Mutations in a nanobody against oxidized purine nucleoside triphosphate hydrolase

The starting design was a 125-residue nanobody (VHH) that sat across a helix and a neighbouring strand of its target, oxidized purine nucleoside triphosphate hydrolase. All structures and effects described here were computed by a prediction model, not measured.

Target sequence: MKKILTLLIIQKEDKILLGLKKHGFGMGKWNGFGGKVNKGETIEDAAQRELLEESGLVVQSMEKIGVLNFVWQGNPEIWEVNIFKAHEFIGQPQETEEMRPRWFLLKDIPFEAMWPDDKHWLPLFLENKKFKGIFLFNQSNVIESYNLYES

Starting design: QVQLVESGGGLVQAGGSLRLACIASGRTDSISIMAWFRQAPGKEREFVAAIRWKGGKTYYGESVKGRFTISRDNAKNTVYLQMNRLKPEDTAVYFCAALVSLSSDSSRYVLKVFWGQGTQVTVSS

Predicted structure:
């Protein structure tokens, strides 16, 4: 079983835009903007839709920069997260019911308040290197093993 | 292509109401979301409201929640923004936007966001 998701991070010069998840799975962690791809929706359309719903922003272009598969021990579902970068946007970041957006300088990225995989792949993202990977989490959301490579 | 024409702007006293309309034409079958943005003088555009083309789920910016209502008339390819209890802070040019599902006919990925020309809303104190 495979769940297809998106994650979009806007990078502008020496900053990235993250959102604090306000509810549900991942609450209290900073993340990019995204979610599940709906029936009849392309992955790219889902990425833009989630960005709009969670932050009030639209982008005019985006690049798919990575694909990560996540597996939790004891759960047969595989989460395929399609990761996008954008640079140009229209609108101003707005807090929504789901997320509270904030710009972070690259040197100030709050890795301790993010999912533990981010410190492994985000450096590749910031260097514009394409990547693929798989992360195995235990039931306490700790990484058991992973494989990450440039593609 | 999608063309968007806004109407319904004007001058209104604080506390009043206006109804904006956005008529979509062209390849409207490819629209995924219709939205309203606004831009006050000296400021960047900000999100106001959006409606999914299918299913009709709606989303609102925090500053307009509870006062504005976005809706769609399927028969007319038209999206409306009902603006109630208007405040001077709502004064802006209001833009309709269509987020269009991209085709896979290119090796590069470019999202298509189509914009109308805007309609002025002025709320006097």
């Amino acid at each position: 079983m495979k769940k297809i998701l998106t994650l979009l991070i806007i990078q502008k010069e020496d900053k990235i835009l993250l959102g604090l998840k306000k509810h549900g799975f991942g609450m209290g962690k900073w993340n990019g903007f995204g979610g599940k791809v709906n029936k009849g929706e392309t992955i790219e359309d889902a990425a833009q839709r989630e960005l709009l719903e969670e932050s009030g922003l639209v982008v005019q272009s985006m690049e798919k920069i990575g694909v990560l598969n996540f597996v939790w021990q004891g759960n047969p579902e595989i989460w395929e997260v399609n990761i996008f970068k954008a640079h140009e946007f229209i609108g101003q970041p707005q807090e929504t019911e789901e997320m509270r957006p904030r710009w972070f300088l690259l040197k100030d990225i709050p890795f301790e308040a993010m999912w533990p995989d981010d410190k492994h792949w985000l450096p590749l993202f910031l260097e514009n290197k394409k990547f693929k990977g798989i992360f195995l989490f235990n039931q306490s959301n700790v990484i058991e093993s992973y494989n990450l490579y440039e593609s | 292509q999608v063309q968007l024409v806004e109407s319904g702007g004007g001058l209104v006293q604080a506390g009043g109401s206006l109804r904006l309309a956005c008529i979509a034409s062209g390849r409207t079958d490819s629209i995924s979301i219709m939205a309203w943005f606004r831009q006050a003088p000296g400021k960047e555009r900000e999100f106001v409201a959006a409606i999914r083309w299918k299913g009709g789920k709606t989303y609102y910016g925090e500053s307009v929640k509870g006062r504005f209502t976005i809706s769609r008339d399927n028969a007319k390819n038209t999206v409306y923004l009902q603006m109630n209890r208007l405040k001077p802070e709502d004064t802006a040019v209001y833009f309709c936007a269509a987020l269009v599902s991209l085709s896979s006919d290119s090796s590069r990925y470019v999202l298509k966001v189509f914009w109308g020309q805007g309609t002025q809303v002025t709320v006097s104190s």

Numbering is sequential along each chain and follows no antibody scheme. Binder Ile33, Arg52, Tyr59, Leu99 and Ser101 faced the target helix spanning Glu44 to Glu53, while Leu111 in CDR3 paired its backbone with that of target Gln60. From the binder framework, Phe37 and Phe47 covered target Leu52, and Trp115 lay against target Ile90.

For the first mutant, L99V+S101K+V110T, the predicted binding verdict was strongly unfavorable. Binder residue 99 shifted from target Gln48 to Val58, Lys101 lost the serine's hydrogen bond to target Asp45, and binder residue 110 stayed peripheral. Hydrogen bonds to target Gln92 and a salt bridge to target Glu53 also disappeared. No single mutation could be blamed, and the starting design was kept.

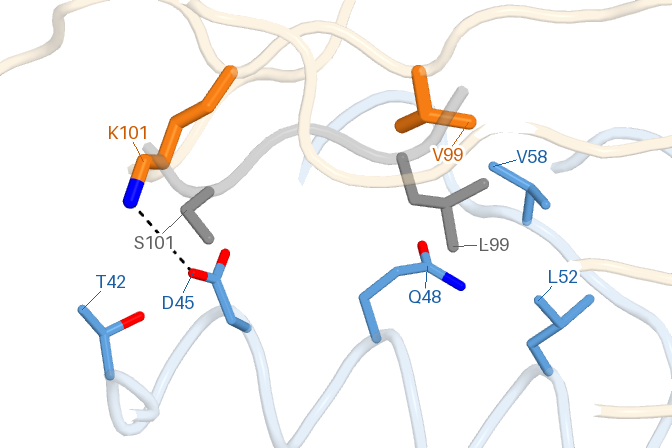
L99V and S101K near target Asp45, Gln48 and Val58, with old side chains gray, new ones orange and target residues blue. The close-ups each come from a single predicted structure, whose polar contacts are dashed; the text counts only contacts that most of the models share.

S101V was expected to weaken binding and was dropped. Valine has no hydroxyl to offer target Asp45, and binder Arg52 again lost its salt bridge to target Glu53. A small hydrogen-bond donor seemed to suit position 101.

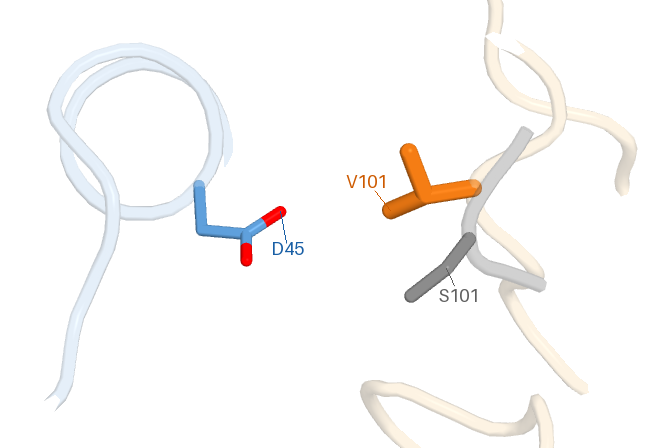
S101V beside target Asp45, with the old binder laid onto the new pose.

The binder bearing R52F+S107G+L111F was predicted to engage the target more tightly than the starting design, and became the best design so far. Binder Phe52 gave up the salt bridge but still lay against target Arg49, now without a clash of positive charges. Binder Gly107 formed a backbone hydrogen bond with target Lys64, and binder Phe111 kept its backbone pairing while trading contact with target Val59 for Glu44. Any of these could have contributed.

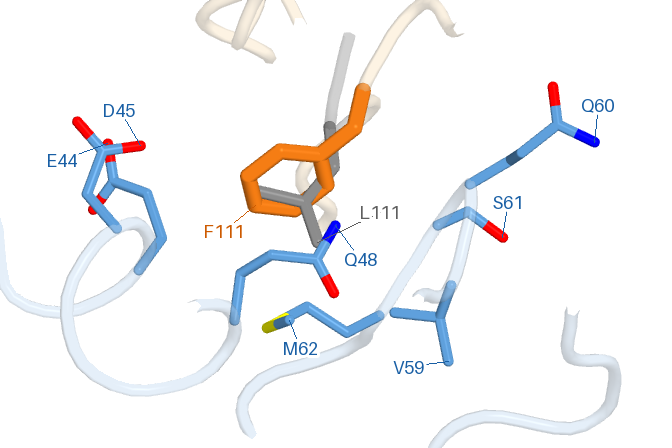
L111F among target Glu44, Gln48, Gln60 and Met62.

In the model, V113F appeared to leave the binder worse at binding than the best design so far, so valine stayed. It had only grazed target Gln60 and Ile90, whereas the ring reached target Val58 and binder Leu99 lost its contact there. The larger residue may have crowded its neighbour.

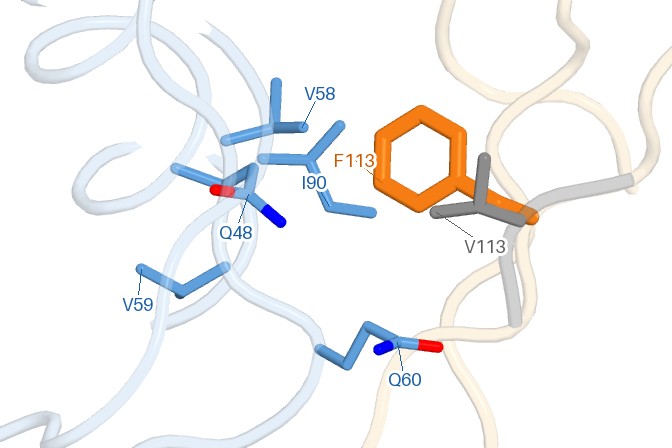
V113F near target Val58, Gln60 and Ile90.

Following Y59D, predicted binding was enhanced, and the mutation was carried forward. This CDR2 position touched target Glu53 before and after, and an acid beside an acid is not an obvious gain. The benefit may have been indirect, since binder Phe52 now also rested against target Leu52 and Glu53.

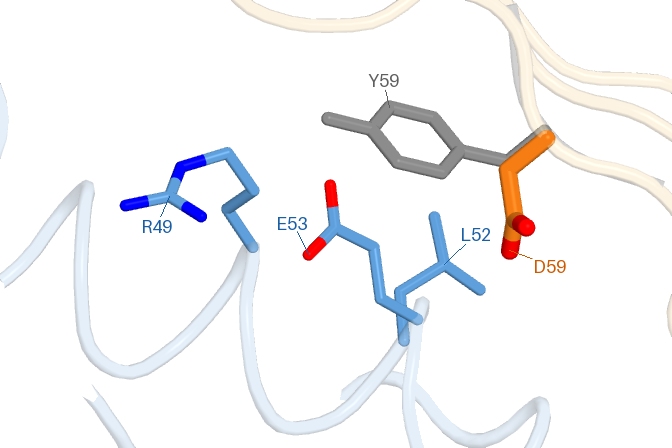
Y59D beside target Arg49, Leu52 and Glu53.

The I33R mutant was modelled as far looser than the best design so far and was discarded. The CDR1 isoleucine had leaned on target Leu52, but arginine only skimmed the helix, and binder Phe52 lost its new contacts. A positive charge probably fitted poorly by a nonpolar patch bordered by target Arg49.

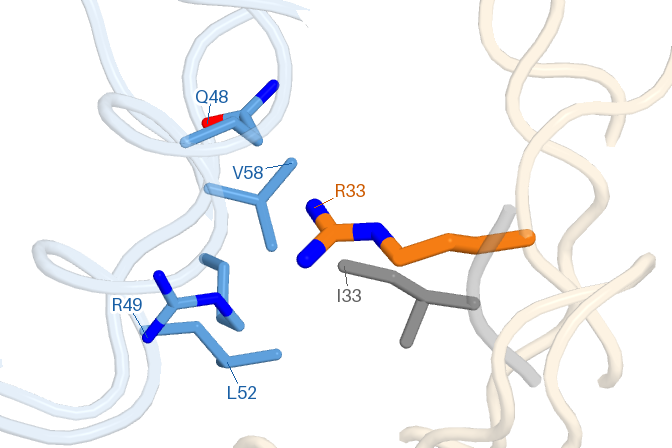
I33R near target Gln48, Arg49, Leu52 and Val58.

For I33N, the computed verdict was unfavorable, and isoleucine stayed. Asparagine hardly reached target Leu52, and binder Leu99 came away from target Val58. Even without a charge, a polar side chain seemed a poor match here.

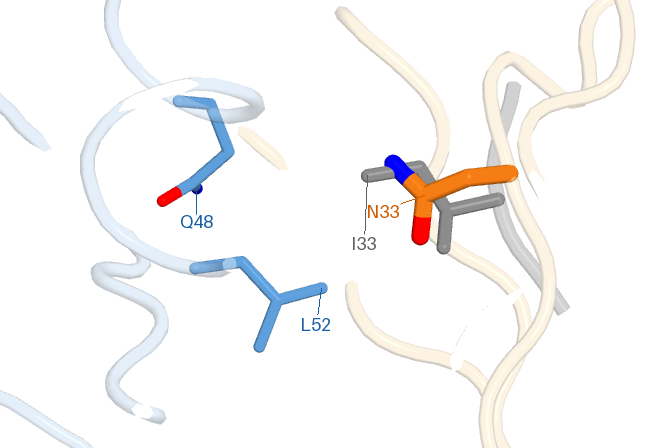
I33N beside target Gln48 and Leu52.

The reversion G107S was expected to leave binding about as it was, so glycine remained. Serine kept the backbone bond to target Lys64 and added a hydrogen bond to target Lys130, to no evident benefit. The backbone bond thus did not require glycine, suggesting that R52F, L111F or both had supplied the earlier gain.

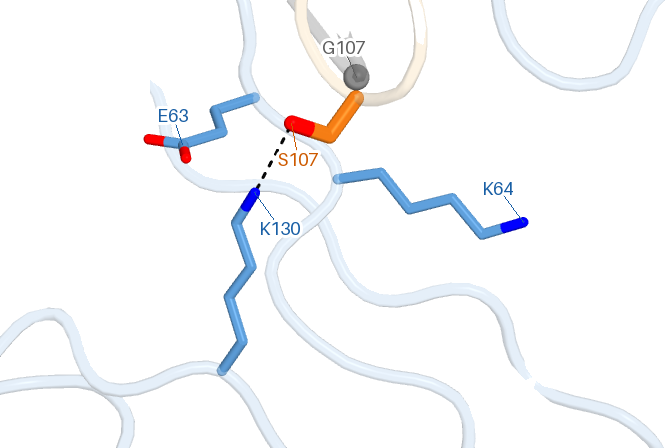
G107S near target Glu63, Lys64 and Lys130.

The binder bearing V113A was predicted to hold the target far less tightly than the best design so far, and was set aside. Valine had made little contact, and alanine even gained a backbone hydrogen bond to target Gln60, so the contacts did not explain the loss. Valine may help support the shape of CDR3.

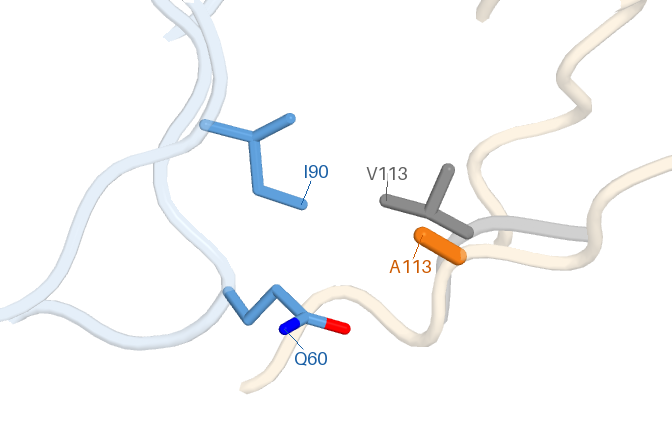
V113A near target Gln60 and Ile90.

In the model, D59Y+Y109F+F111Y left the binder worse at binding, and none of the three was kept. Binder Phe109 preserved the tyrosine's contacts, while Tyr111 gained hydrogen bonds to target Asp45 and the target Glu44 backbone but left target Met62. Binder Ile33 also parted from target Leu52. Undoing the favorable Y59D plausibly contributed, so the effect of F111Y remained uncertain.

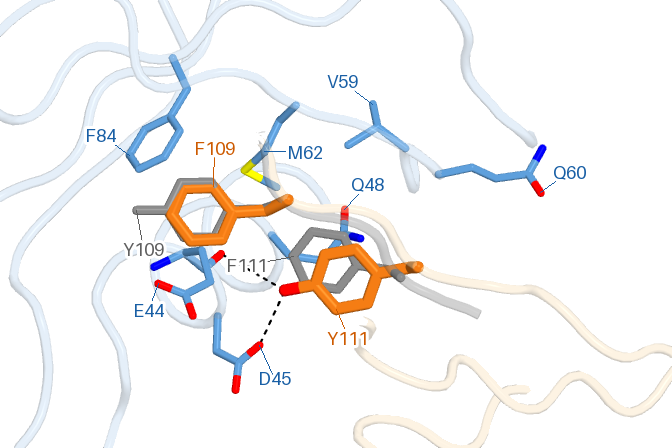
F111Y and Y109F among target Glu44, Asp45, Met62 and Phe84.

Following F111M, predicted binding was reduced, and phenylalanine was retained. Methionine kept the backbone pairing with target Gln60 but lost contact with target Glu44 and Met62, and binder Phe52 and Leu99 lost contacts on the helix. A rigid ring probably bridged helix and strand better than a flexible chain.

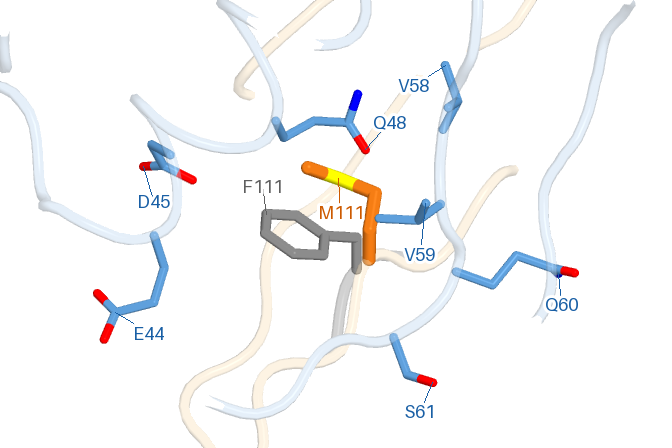
F111M near target Glu44, Gln48 and Gln60.

The F52D mutant was computed to be far looser than the best design so far and was dropped. Although aspartate could in principle pair with target Arg49, it scarcely reached it, whereas the ring had covered target Arg49, Leu52 and Glu53. Covering this surface apparently mattered more than opposite charge, and another acid near binder Asp59 and target Glu53 may have added repulsion.

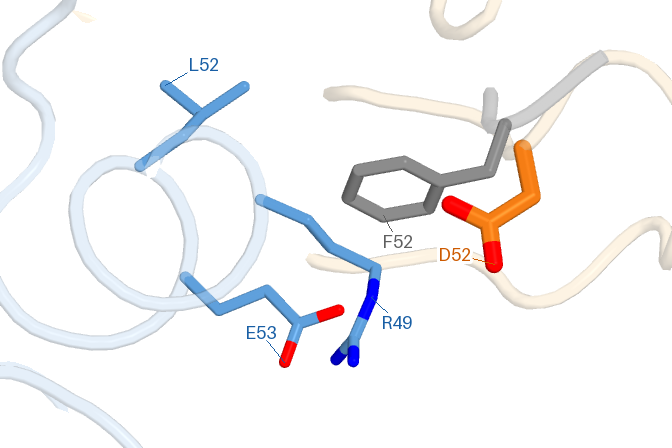
F52D beside target Arg49, Leu52 and Glu53.

For I33F, the predicted verdict was favorable, making this the best design so far. The ring kept contact with target Leu52 and extended to Val58, which binder Phe37 and Leu99 no longer touched. Binder Glu62 and Val113 gained hydrogen bonds to target Glu97 and Gln60, respectively. Taken with the arginine and asparagine results, this suggested that the patch rewards a large nonpolar side chain at position 33.

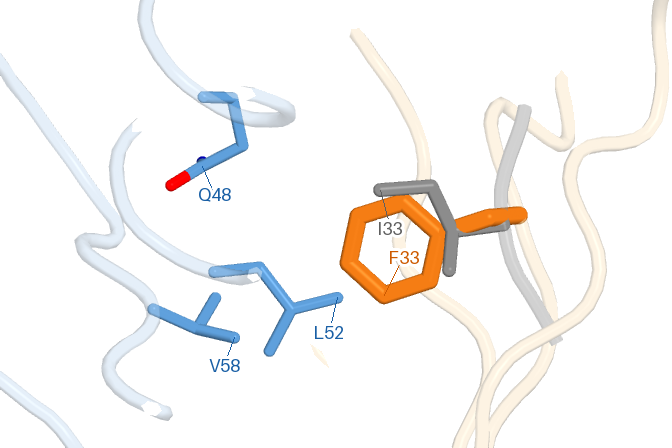
I33F beside target Gln48, Leu52 and Val58.

Y109F alone was expected to leave binding essentially unchanged, and tyrosine stayed. Either ring lay against target Glu44, Met62 and Phe84, with the same backbone bond to Met62. The hydroxyl looked dispensable, which pointed to the other mutations as the likelier cause of the loss with D59Y+Y109F+F111Y.

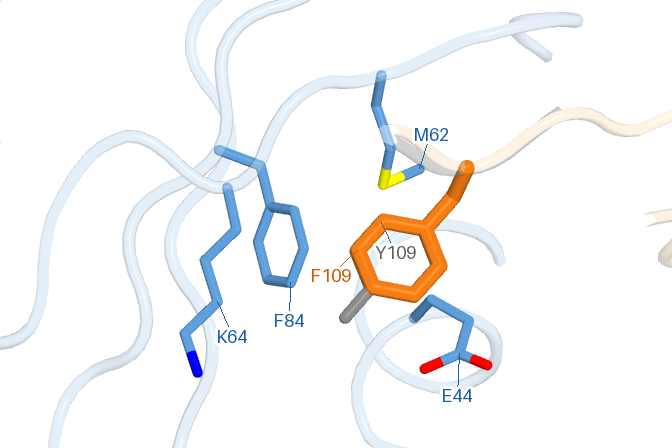
Y109F among target Glu44, Met62, Lys64 and Phe84.

The binder bearing L99Y was predicted to engage the target far less tightly than the best design so far, and was discarded. Tyrosine met target Val58 in place of Gln48, and binder Val113 lost its hydrogen bond to target Gln60 and its contact with target Ile90. The ring may have been too bulky beside binder Phe33.

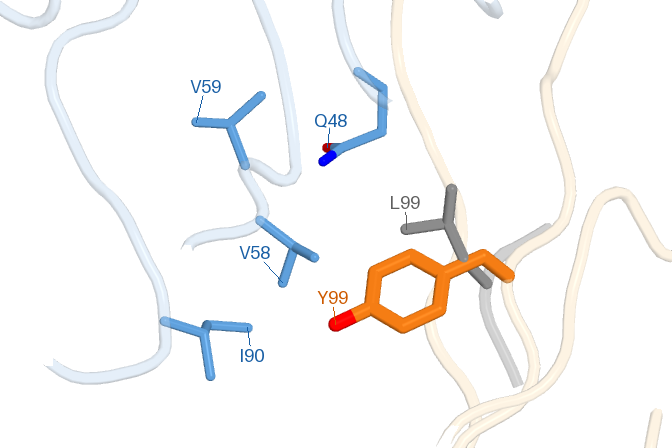
L99Y near target Gln48, Val58 and Ile90.

In the model, K54R left the binder about as good at binding as before, and lysine stayed. Both residues donated a hydrogen bond to the backbone of target Gly40, and arginine's added contact with target Glu41 made no evident difference.

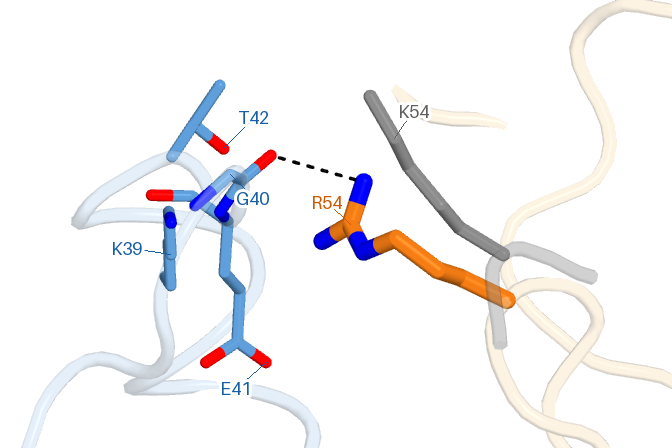
K54R beside target Lys39, Gly40, Glu41 and Thr42.

The best design overall carried I33F+R52F+Y59D+S107G+L111F. It was predicted to bind far better than the starting design, with a confidently modelled interface.

Final design: QVQLVESGGGLVQAGGSLRLACIASGRTDSISFMAWFRQAPGKEREFVAAIFWKGGKTDYGESVKGRFTISRDNAKNTVYLQMNRLKPEDTAVYFCAALVSLSSDSGRYVFKVFWGQGTQVTVSS

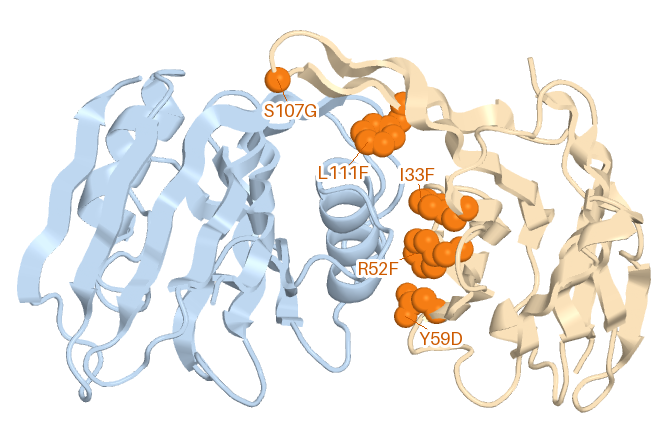
The final complex, with the target pale blue, the binder pale orange and side chains that differ from the start as orange spheres.

The predictions favored a binder that covers the target's helix and adjoining strand with aromatic rings. Binder Phe33 lay over target Leu52 and Val58, binder Phe52 over target Arg49 and Leu52, and binder Phe111 and either Tyr or Phe at 109 against target Glu44 and Met62. Backbone bonds from binder positions 107, 109 and 111 to target Lys64, Met62 and Gln60 aligned CDR3, while framework Phe47 and Trp115, never varied, added further contact. Around this core, the binder did best with Asp59, Leu99, Ser101 and Val113, and tolerated conservative changes at 54 and 107. The predictions argued against polar or charged residues at 33, an acid at 52, methionine at 111, losing the hydroxyl at 101, and larger or smaller side chains at 113 or added bulk at 99.